Biochemist: Which surface does the binder cover? The target is a PemK/MazF family toxin from a type II toxin-antitoxin system of the DPANN group, and the binder is an 86-residue minibinder.

Target: MIKGEVWLVEFPFADGHEQIGTRPVIIIADTKVNICIVVPLTSNLQALRFPYTIEINPSRKNGLREISVALIFQVRAIDKKRLIKKLGKIEMNVLKEIDLMLKNLLDI

Starting binder: SKEETLNVDGVEVIALELDDGSWLVGFESPRGNTFVFAVDRYSEELIEEAVRRILELDRKGAFSSKRGILFANDKYFDVAVRRRRR

Predicted structure:
């Protein structure tokens, strides 16, 4: 996997053995171990009211089916086993905006 | 899809249901700090308790206001949001 790729991932619910949801994510970093760093996406456009969010229009290149919001404040590590399917790759200008927000969030 | 709004000690709190059934909770403190956290399930009582704890810590200066925006993961709010079972 490569930085900027869009993947569908499996997310566990906190309710124990219960059902697993799926969400698209953007790959931020591939580590040398079985961990990658991702930014989750949501289709709930009301999330744009929160800081560190970016609207992403669907495209053939990125593989998204609907307008999505990148939740940059939810940047997190996941097990690579959670990656189900590559949907596409985010546009370079969007990835640069995400990088700027990540730098600000992390104070780097 | 779903959105809930609460008022906690005069602070408007927005809760948004995410695609995986979890909820995103956000609010701005009187000091101007923005807080966002997630919970596995919507519970008004538990969210209000978490928000009150965050507001108390914010008043005591536990969070830097240098950036005006603070984020917490589940770890910071775990004590205020109870898990049902593993």
């Amino acid at each position: 996997m490569i930085k900027g790729e869009v993947w569908l991932v499996e997310f566990p619910f906190a309710d124990g053995h219960e059902q697993i949801g799926t969400r698209p994510v953007i790959i931020i970093a591939d580590t040398k171990v079985n961990i990658c760093i991702v930014v989750p996406l949501t289709s709930n456009l009301q999330a744009l009211r929160f800081p560190y969010t970016i609207e992403i229009n669907p495209s053939r290149k990125n593989g998204l089916r609907e307008i999505s919001v990148a939740l940059i404040f939810q940047v997190r590590a996941i097990d690579k086993k959670r990656l189900i399917k590559k949907l596409g790759k985010i546009e370079m200008n969007v990835l640069k905006e995400i990088d700027l927000m990540l730098k600000n969030l992390l104070d780097i | 899809s779903k959105e809930e709004t609460l008022n906690v000690d005069g602070v408007e709190v927005i809760a948004l249901e995410l695609d995986d059934g979890s909820w995103l909770v956000g609010f701005e403190s009187p000091r101007g700090n923005t807080f966002v956290f997630a919970v596995d399930r919507y519970s008004e009582e538990l969210i209000e308790e978490a928000v009150r704890r965050i507001l108390e810590l914010d008043r005591k200066g536990a969070f830097s206001s240098k950036r005006g925006i603070l984020f917490a993961n589940d770890k910071y709010f775990d004590v205020a949001v109870r898990r049902r079972r593993r």

Structural biologist: It takes in the target's loops and short helix from Thr42 to Tyr52, the nearby Phe11, Arg23 and Phe73, and the chain's end around Leu105. Every structure and binding effect here is computed, not measured. The starting binder has no reliably predicted position on the target.

Biochemist: Could Asp19 to Leu, in a binder loop, cost it some grip?

Structural biologist: Yes, the predicted grip loosens. A charged side chain becomes a greasy one, but neither version docks convincingly, so I can't point to a lost contact.

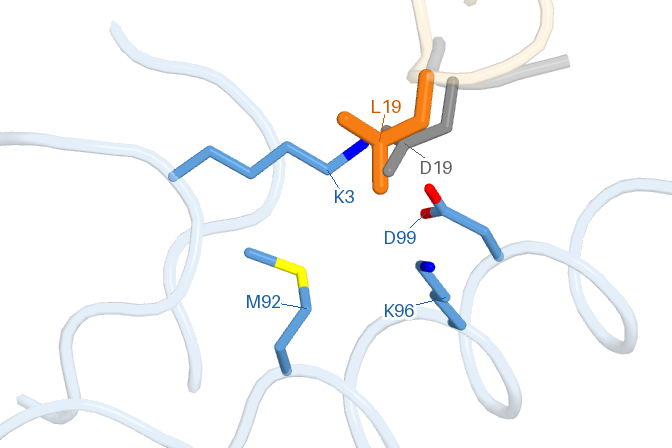
Asp19 to Leu near target Lys3, Met92, Lys96 and Asp99, with the old binder overlaid on the new pose, the old side chain gray, the new one orange and target residues blue. Only one of the repeated predictions is pictured each time, with dashes for its possible hydrogen bonds; the description keeps to bonds found in a majority of the models.

Biochemist: Rate its neighbor, Asp20 to Met, as positive, negative or null for affinity.

Structural biologist: Null, by the prediction. Trading the charge for a flexible, nonpolar chain leaves the placement uncertain.

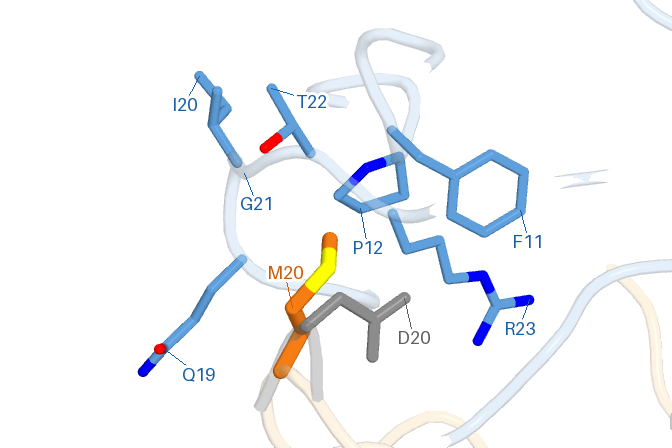
Asp20 to Met near target Phe11, Pro12 and Arg23.

Biochemist: Suppose we introduce Leu16 to Arg in the binder's second strand. What happens to binding?

Structural biologist: Predicted binding decreases. The position may prefer a hydrophobic residue, though there are no dependable contacts to check.

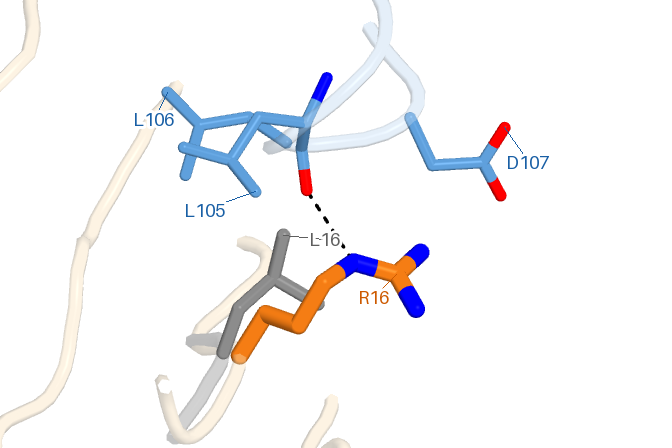
Leu16 to Arg near target Leu105, Leu106 and Asp107.

Biochemist: Compare Leu16 to Phe plus Leu24 to Tyr with the current lead. Which binds more tightly?

Structural biologist: The current lead is expected to. The mutant puts bulky rings on adjacent strands, but without a settled pose I can't blame either.

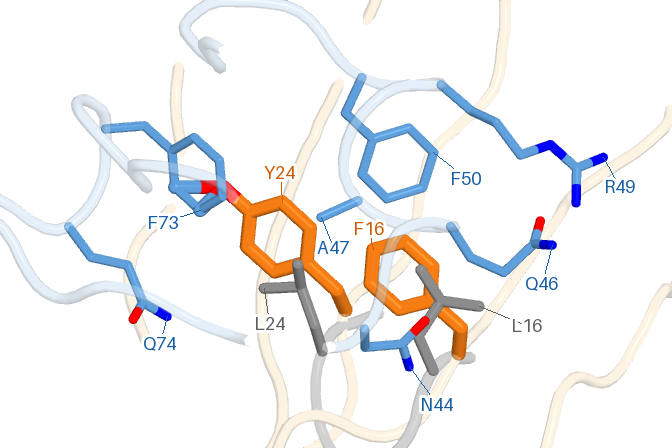
Leu16 to Phe and Leu24 to Tyr near target Gln46, Ala47, Phe50 and Phe73.

Biochemist: Might Thr5 to Val, in the first strand, weaken the hold?

Structural biologist: No, the modelled hold is about as before. Valine keeps threonine's branched shape without the hydroxyl, and the docking remains unresolved.

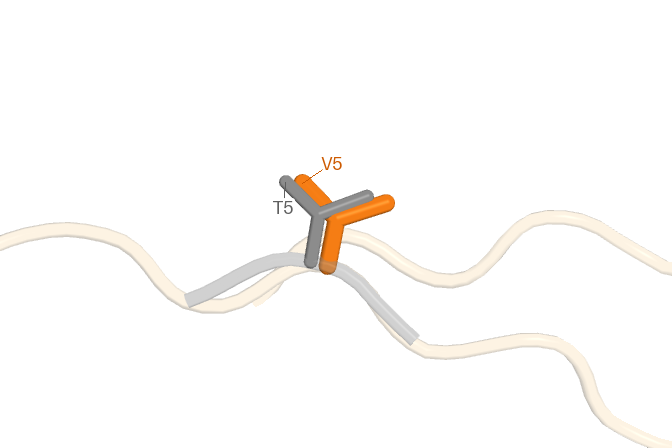
Thr5 to Val, with no target residue close enough to draw.

Biochemist: How would you rate Phe71 to Val, in the fifth strand?

Structural biologist: Most likely null for predicted affinity. Shrinking the ring to a small hydrophobic group doesn't settle the binder anywhere.

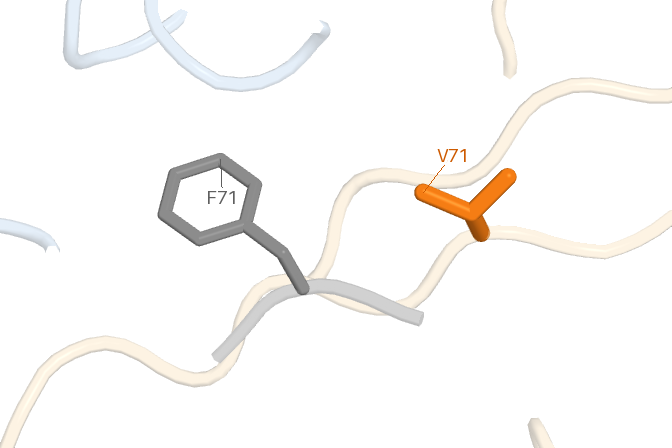
Phe71 to Val, with no target residue in range.

Biochemist: What happens with Asp19 to Ser?

Structural biologist: Computed binding drops. A small polar residue apparently can't stand in for the acid, though the pose is still too uncertain to say why.

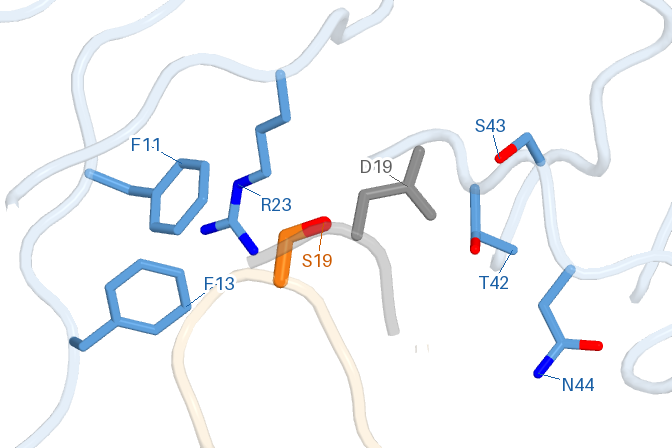
Asp19 to Ser near target Arg23, Thr42, Ser43 and Asn44.

Biochemist: Which holds tighter, the current lead or a mutant with Glu3 to Ala and Ile69 to Leu?

Structural biologist: Neither; they look equivalent in the prediction. One strand loses a charge and another has a hydrophobic side chain reshaped, and no trustworthy interface emerges.

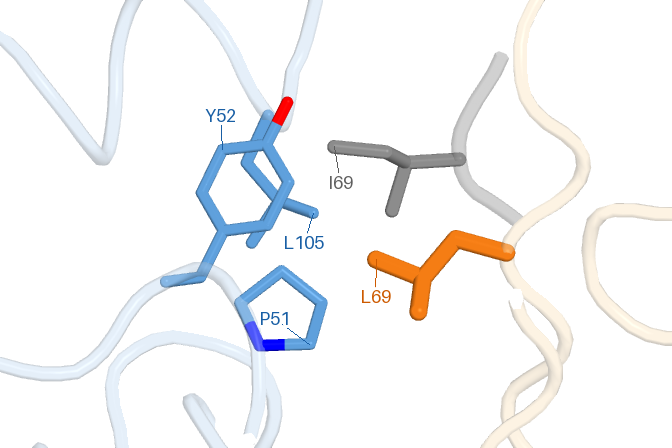
Ile69 to Leu near target Pro51, Tyr52 and Leu105.

Biochemist: Could Asp19 to Ala cost some grip?

Structural biologist: Yes, the predicted grip loosens, again without a clear pose. Leucine, serine and alanine all fall short here, so I infer that the carboxylate matters. We are still working from the starting sequence.

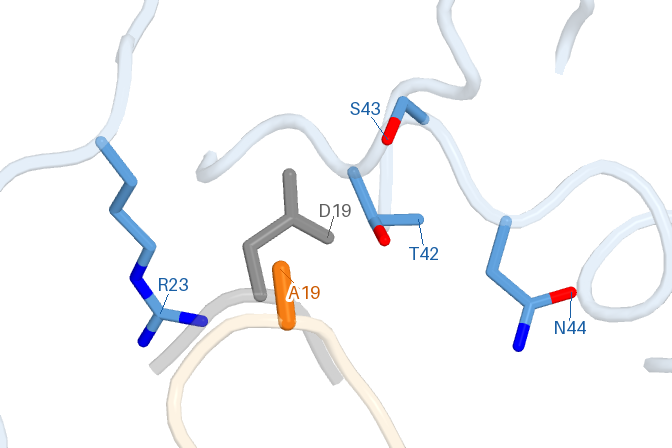
Asp19 to Ala near target Arg23, Thr42, Ser43 and Asn44.

Biochemist: Positive, negative or null for Phe71 to Arg?

Structural biologist: Strongly positive for predicted affinity, and this becomes the current lead. The binder now takes a defined position, yet its Arg71 makes no consistent contact with the target, so the gain has no direct explanation. Since valine changed little, losing the ring isn't enough. Perhaps the charge favors one arrangement of the binder.

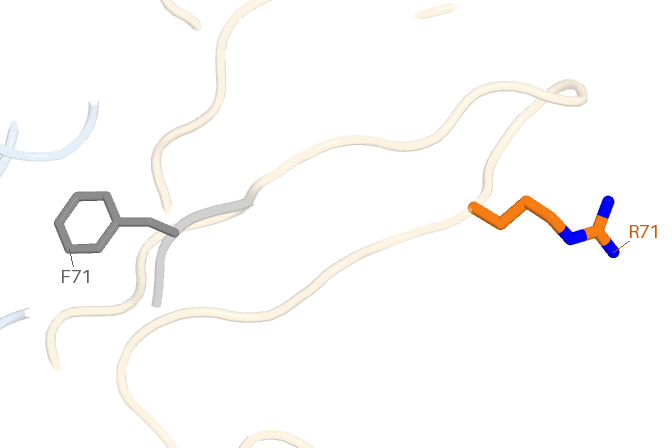
Phe71 to Arg, with the old binder overlaid on the new pose and no target residue in range.

Biochemist: Say we add Val36 to Ala and Val81 to Ala, in the fourth and sixth strands. What happens?

Structural biologist: Predicted binding falls sharply. In the current lead, Val36 rests against the target's Phe50, Pro51 and Phe73, while Val81 hydrogen-bonds through its backbone to target Tyr52. With both trimmed, the defined pose disappears. Lost hydrophobic packing is plausible, but the two edits can't be separated.

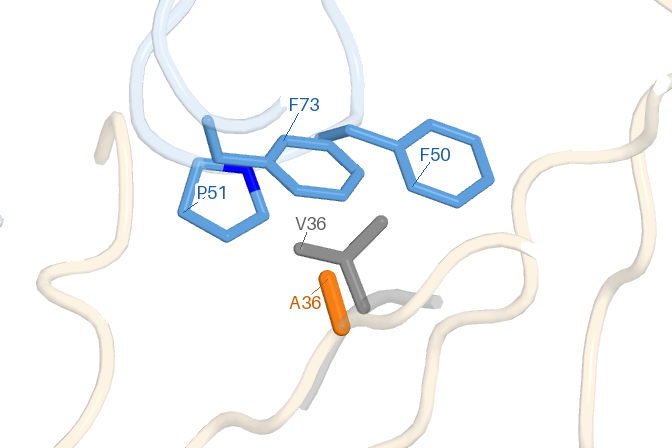
Val36 to Ala near target Phe50, Pro51 and Phe73.

Biochemist: Compare Lys66 to Asn, in a binder loop, with the current lead.

Structural biologist: The mutant is predicted to bind more tightly, and we carry it forward. Lysine formed a salt bridge with target Asp107 and lay against Asn104 and Leu105. Asparagine gives up the bridge and the Asn104 packing, keeps Leu105 and a hydrogen bond to Asn104's backbone, and bonds to Asp107 through both side chain and backbone. The shorter amide may seat the loop better. Elsewhere, binder Arg67 gains a hydrogen bond to target Val75's backbone and binder Leu16 reaches target Asn44, while binder Leu24 leaves target Leu71.

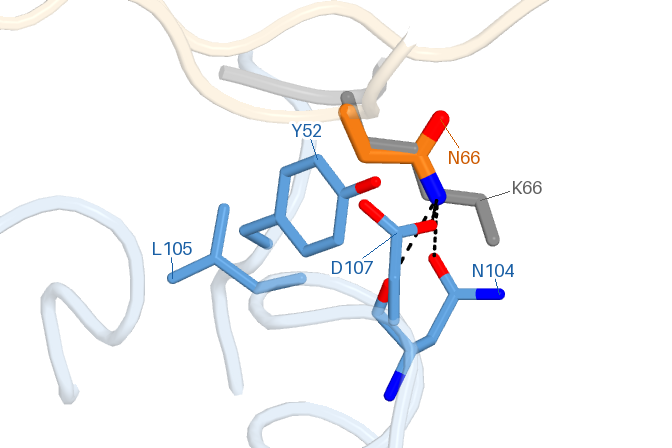
Lys66 to Asn near target Asn104, Leu105 and Asp107.

Biochemist: Could Gly26 to Met, in the third strand, together with Val81 to Ile loosen the grip?

Structural biologist: No, the modelled grip tightens, giving a new current lead. Glycine only grazed target Phe50, whereas methionine lies against both Phe50 and Arg49. Ile81 keeps the backbone bond to target Tyr52. Filling the space over an aromatic ring is an appealing explanation, but neither edit appears alone.

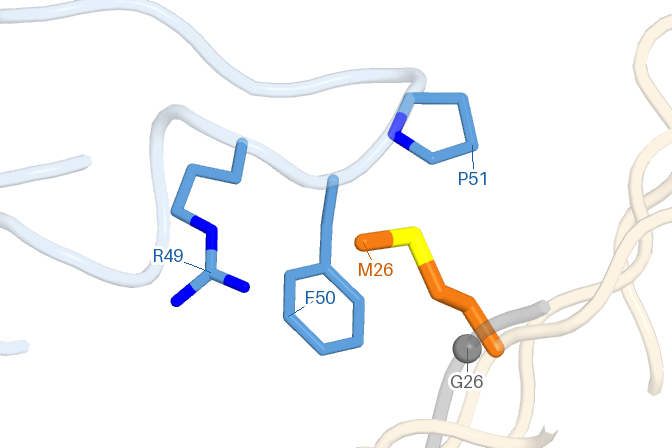
Gly26 to Met near target Arg49, Phe50 and Pro51.

Biochemist: Rate Ile81 to Arg.

Structural biologist: Strongly negative in the prediction. The binder loses its defined pose, and with it the bond to target Tyr52. That bond uses the backbone, so the side chain probably acts indirectly, with branched valine or isoleucine supporting the strand better than a long, charged residue.

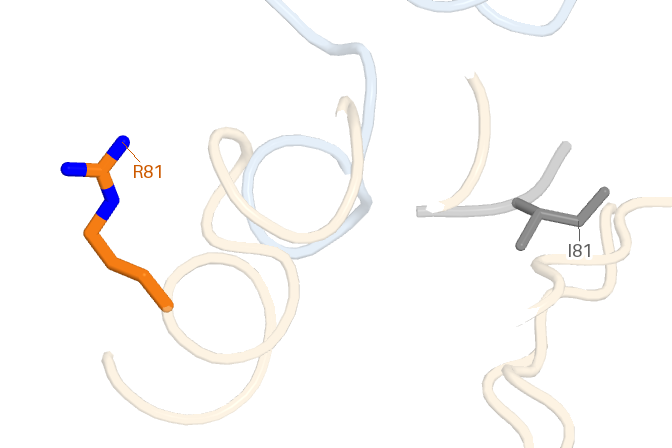
Ile81 to Arg, with no target residue in range.

Biochemist: What do Ala15 to Leu, in the second strand, and Asp19 to Glu do to binding?

Structural biologist: Computed binding stays put, so neither is kept. Position 15 has no lasting target contact either way. Asp19 hydrogen-bonds to target Thr42 and to the side chain and backbone of Ser43, which could explain the earlier preference for an acid. Glutamate drops the Ser43 side-chain bond, keeps the others and leans on Thr42.

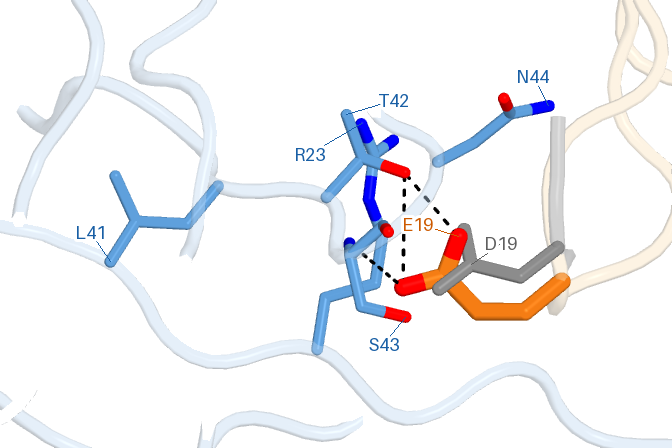
Asp19 to Glu near target Thr42, Ser43 and Asn44.

Biochemist: Which binds more tightly, Leu16 to His or the current lead?

Structural biologist: The current lead, by a wide predicted margin. Leucine nestles against target Gln46, Ala47 and Phe50, and histidine loses Ala47. Binder Leu18 also slips off target Thr42, though binder Arg41 picks up target Asp15. A flat, polar ring probably suits this spot poorly. With arginine also unfavorable, and phenylalanine unfavorable in a pair, the preference looks aliphatic.

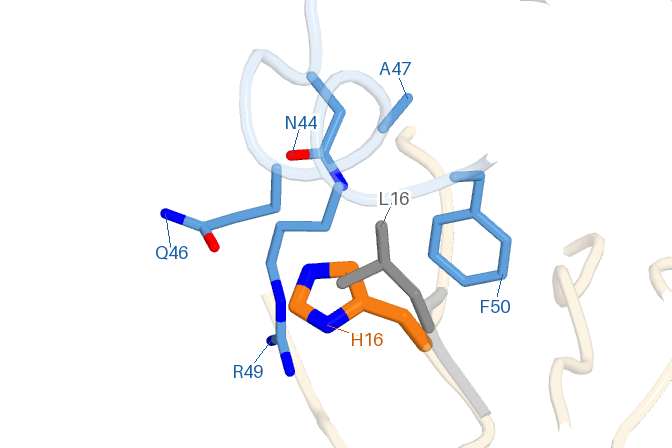
Leu16 to His near target Gln46, Ala47 and Phe50.

Biochemist: Could Met26 to Val with Val36 to Met cost any grip?

Structural biologist: Yes, a great deal in the prediction. Val26 still touches target Phe50 but no longer reaches Arg49. Met36 keeps target Pro51 and Phe73 but trades Phe50 for Tyr52. Binder Ile14 moves onto Phe50, and binder Asn66 loses a hydrogen bond to target Asn104. The pair's composition is unchanged, so where the long and short side chains sit seems to matter.

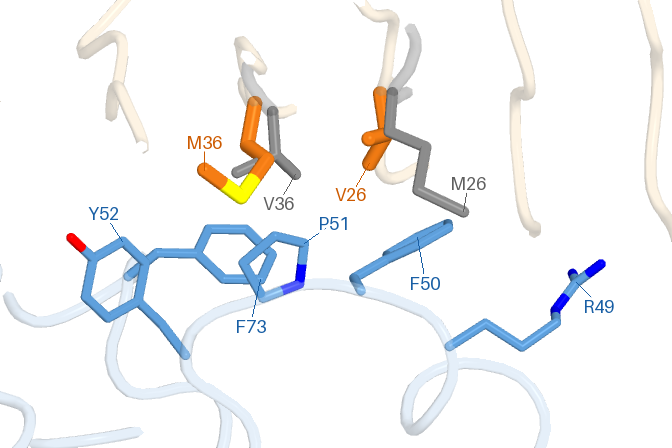
Met26 to Val and Val36 to Met near target Arg49, Phe50, Pro51, Tyr52 and Phe73.

Biochemist: How do you rate Asp19 to Glu combined with Leu24 to Ile?

Structural biologist: Positive for predicted affinity, and both join the current lead. Glu19 engages target Thr42 and Ser43 as it did before. Ile24 keeps target Phe50 and Phe73 and exchanges Leu71 for Ala47, perhaps a snugger fit for its branched shape. Glutamate brought no gain alongside Leu15, which hints at isoleucine, but no mutant isolates it.

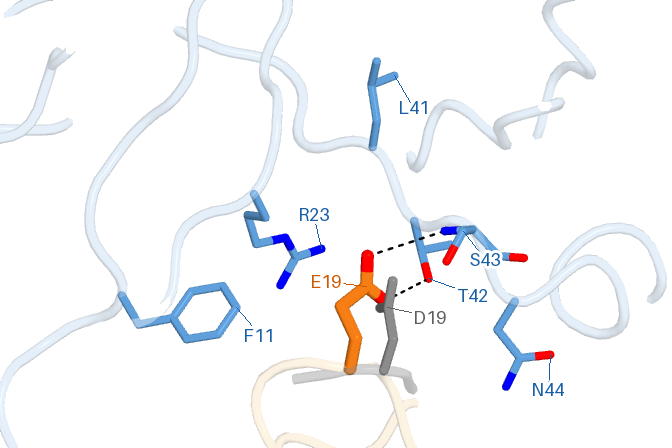
Asp19 to Glu near target Arg23, Thr42, Ser43 and Asn44.

Biochemist: Suppose we introduce Asp20 to Trp. What happens?

Structural biologist: Predicted binding stays about level, and aspartate remains. It touches target Phe11 and Arg23, forming a salt bridge with the latter. Tryptophan loses the bridge but touches both, spreads over target Leu41, Thr42 and Leu71, and makes a backbone-to-backbone bond with target Gln19. Binder Glu19 adds a bond to target Ser43, and binder Ser22 and Arg41 meet target Glu18 and His17, respectively. The added surface may merely offset the lost charge pair.

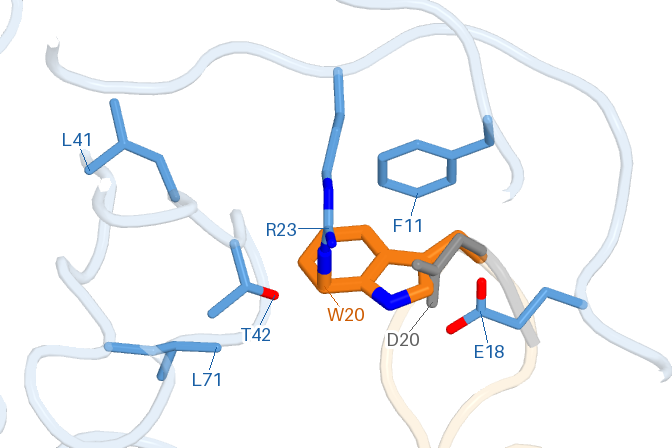
Asp20 to Trp near target Phe11, Arg23, Leu41, Thr42 and Leu71.

Biochemist: So which design is best overall?

Structural biologist: The one carrying Asp19 to Glu, Leu24 to Ile, Gly26 to Met, Lys66 to Asn, Phe71 to Arg and Val81 to Ile. It is predicted to bind far better than the start, with a confidently modelled interface.

Final binder: SKEETLNVDGVEVIALELEDGSWIVMFESPRGNTFVFAVDRYSEELIEEAVRRILELDRKGAFSSNRGILRANDKYFDVAIRRRRR

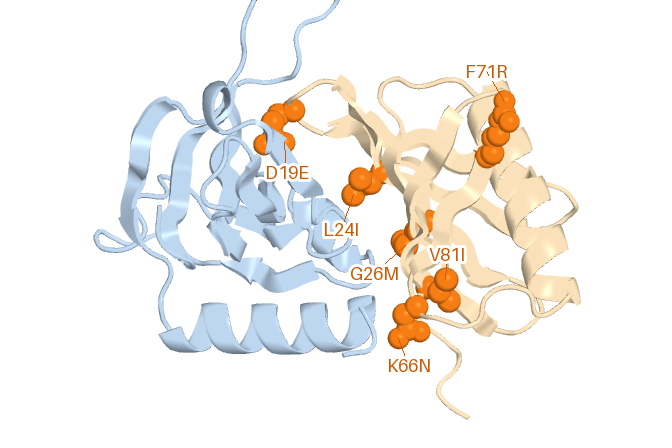
The whole final complex, with the target pale blue, the binder pale orange and side chains that differ from the start as orange spheres.

Biochemist: What does this target want from a binder?

Structural biologist: The predictions favor a fitted, nonpolar cover over the target's Ala47, Phe50, Pro51 and Phe73. The binder supplies it with Leu16, Ile24, a long Met26 and a compact Val36.

Around that core they favor polar partners: an acid at binder position 19 for target Thr42 and Ser43, and Asn66 for target Asn104 and Asp107. Binder Glu3 and Asp20 pair with target Arg49 and Arg23, although position 20 also tolerates tryptophan. A branched hydrophobic residue suits position 81, whose backbone meets target Tyr52, and arginine is favored at 71 despite making no steady contact.

The predictions argue against polar or charged residues at 16, losing the acid at 19, arginine at 81, shrinking 36 and 81 together, and exchanging the side chains at 26 and 36.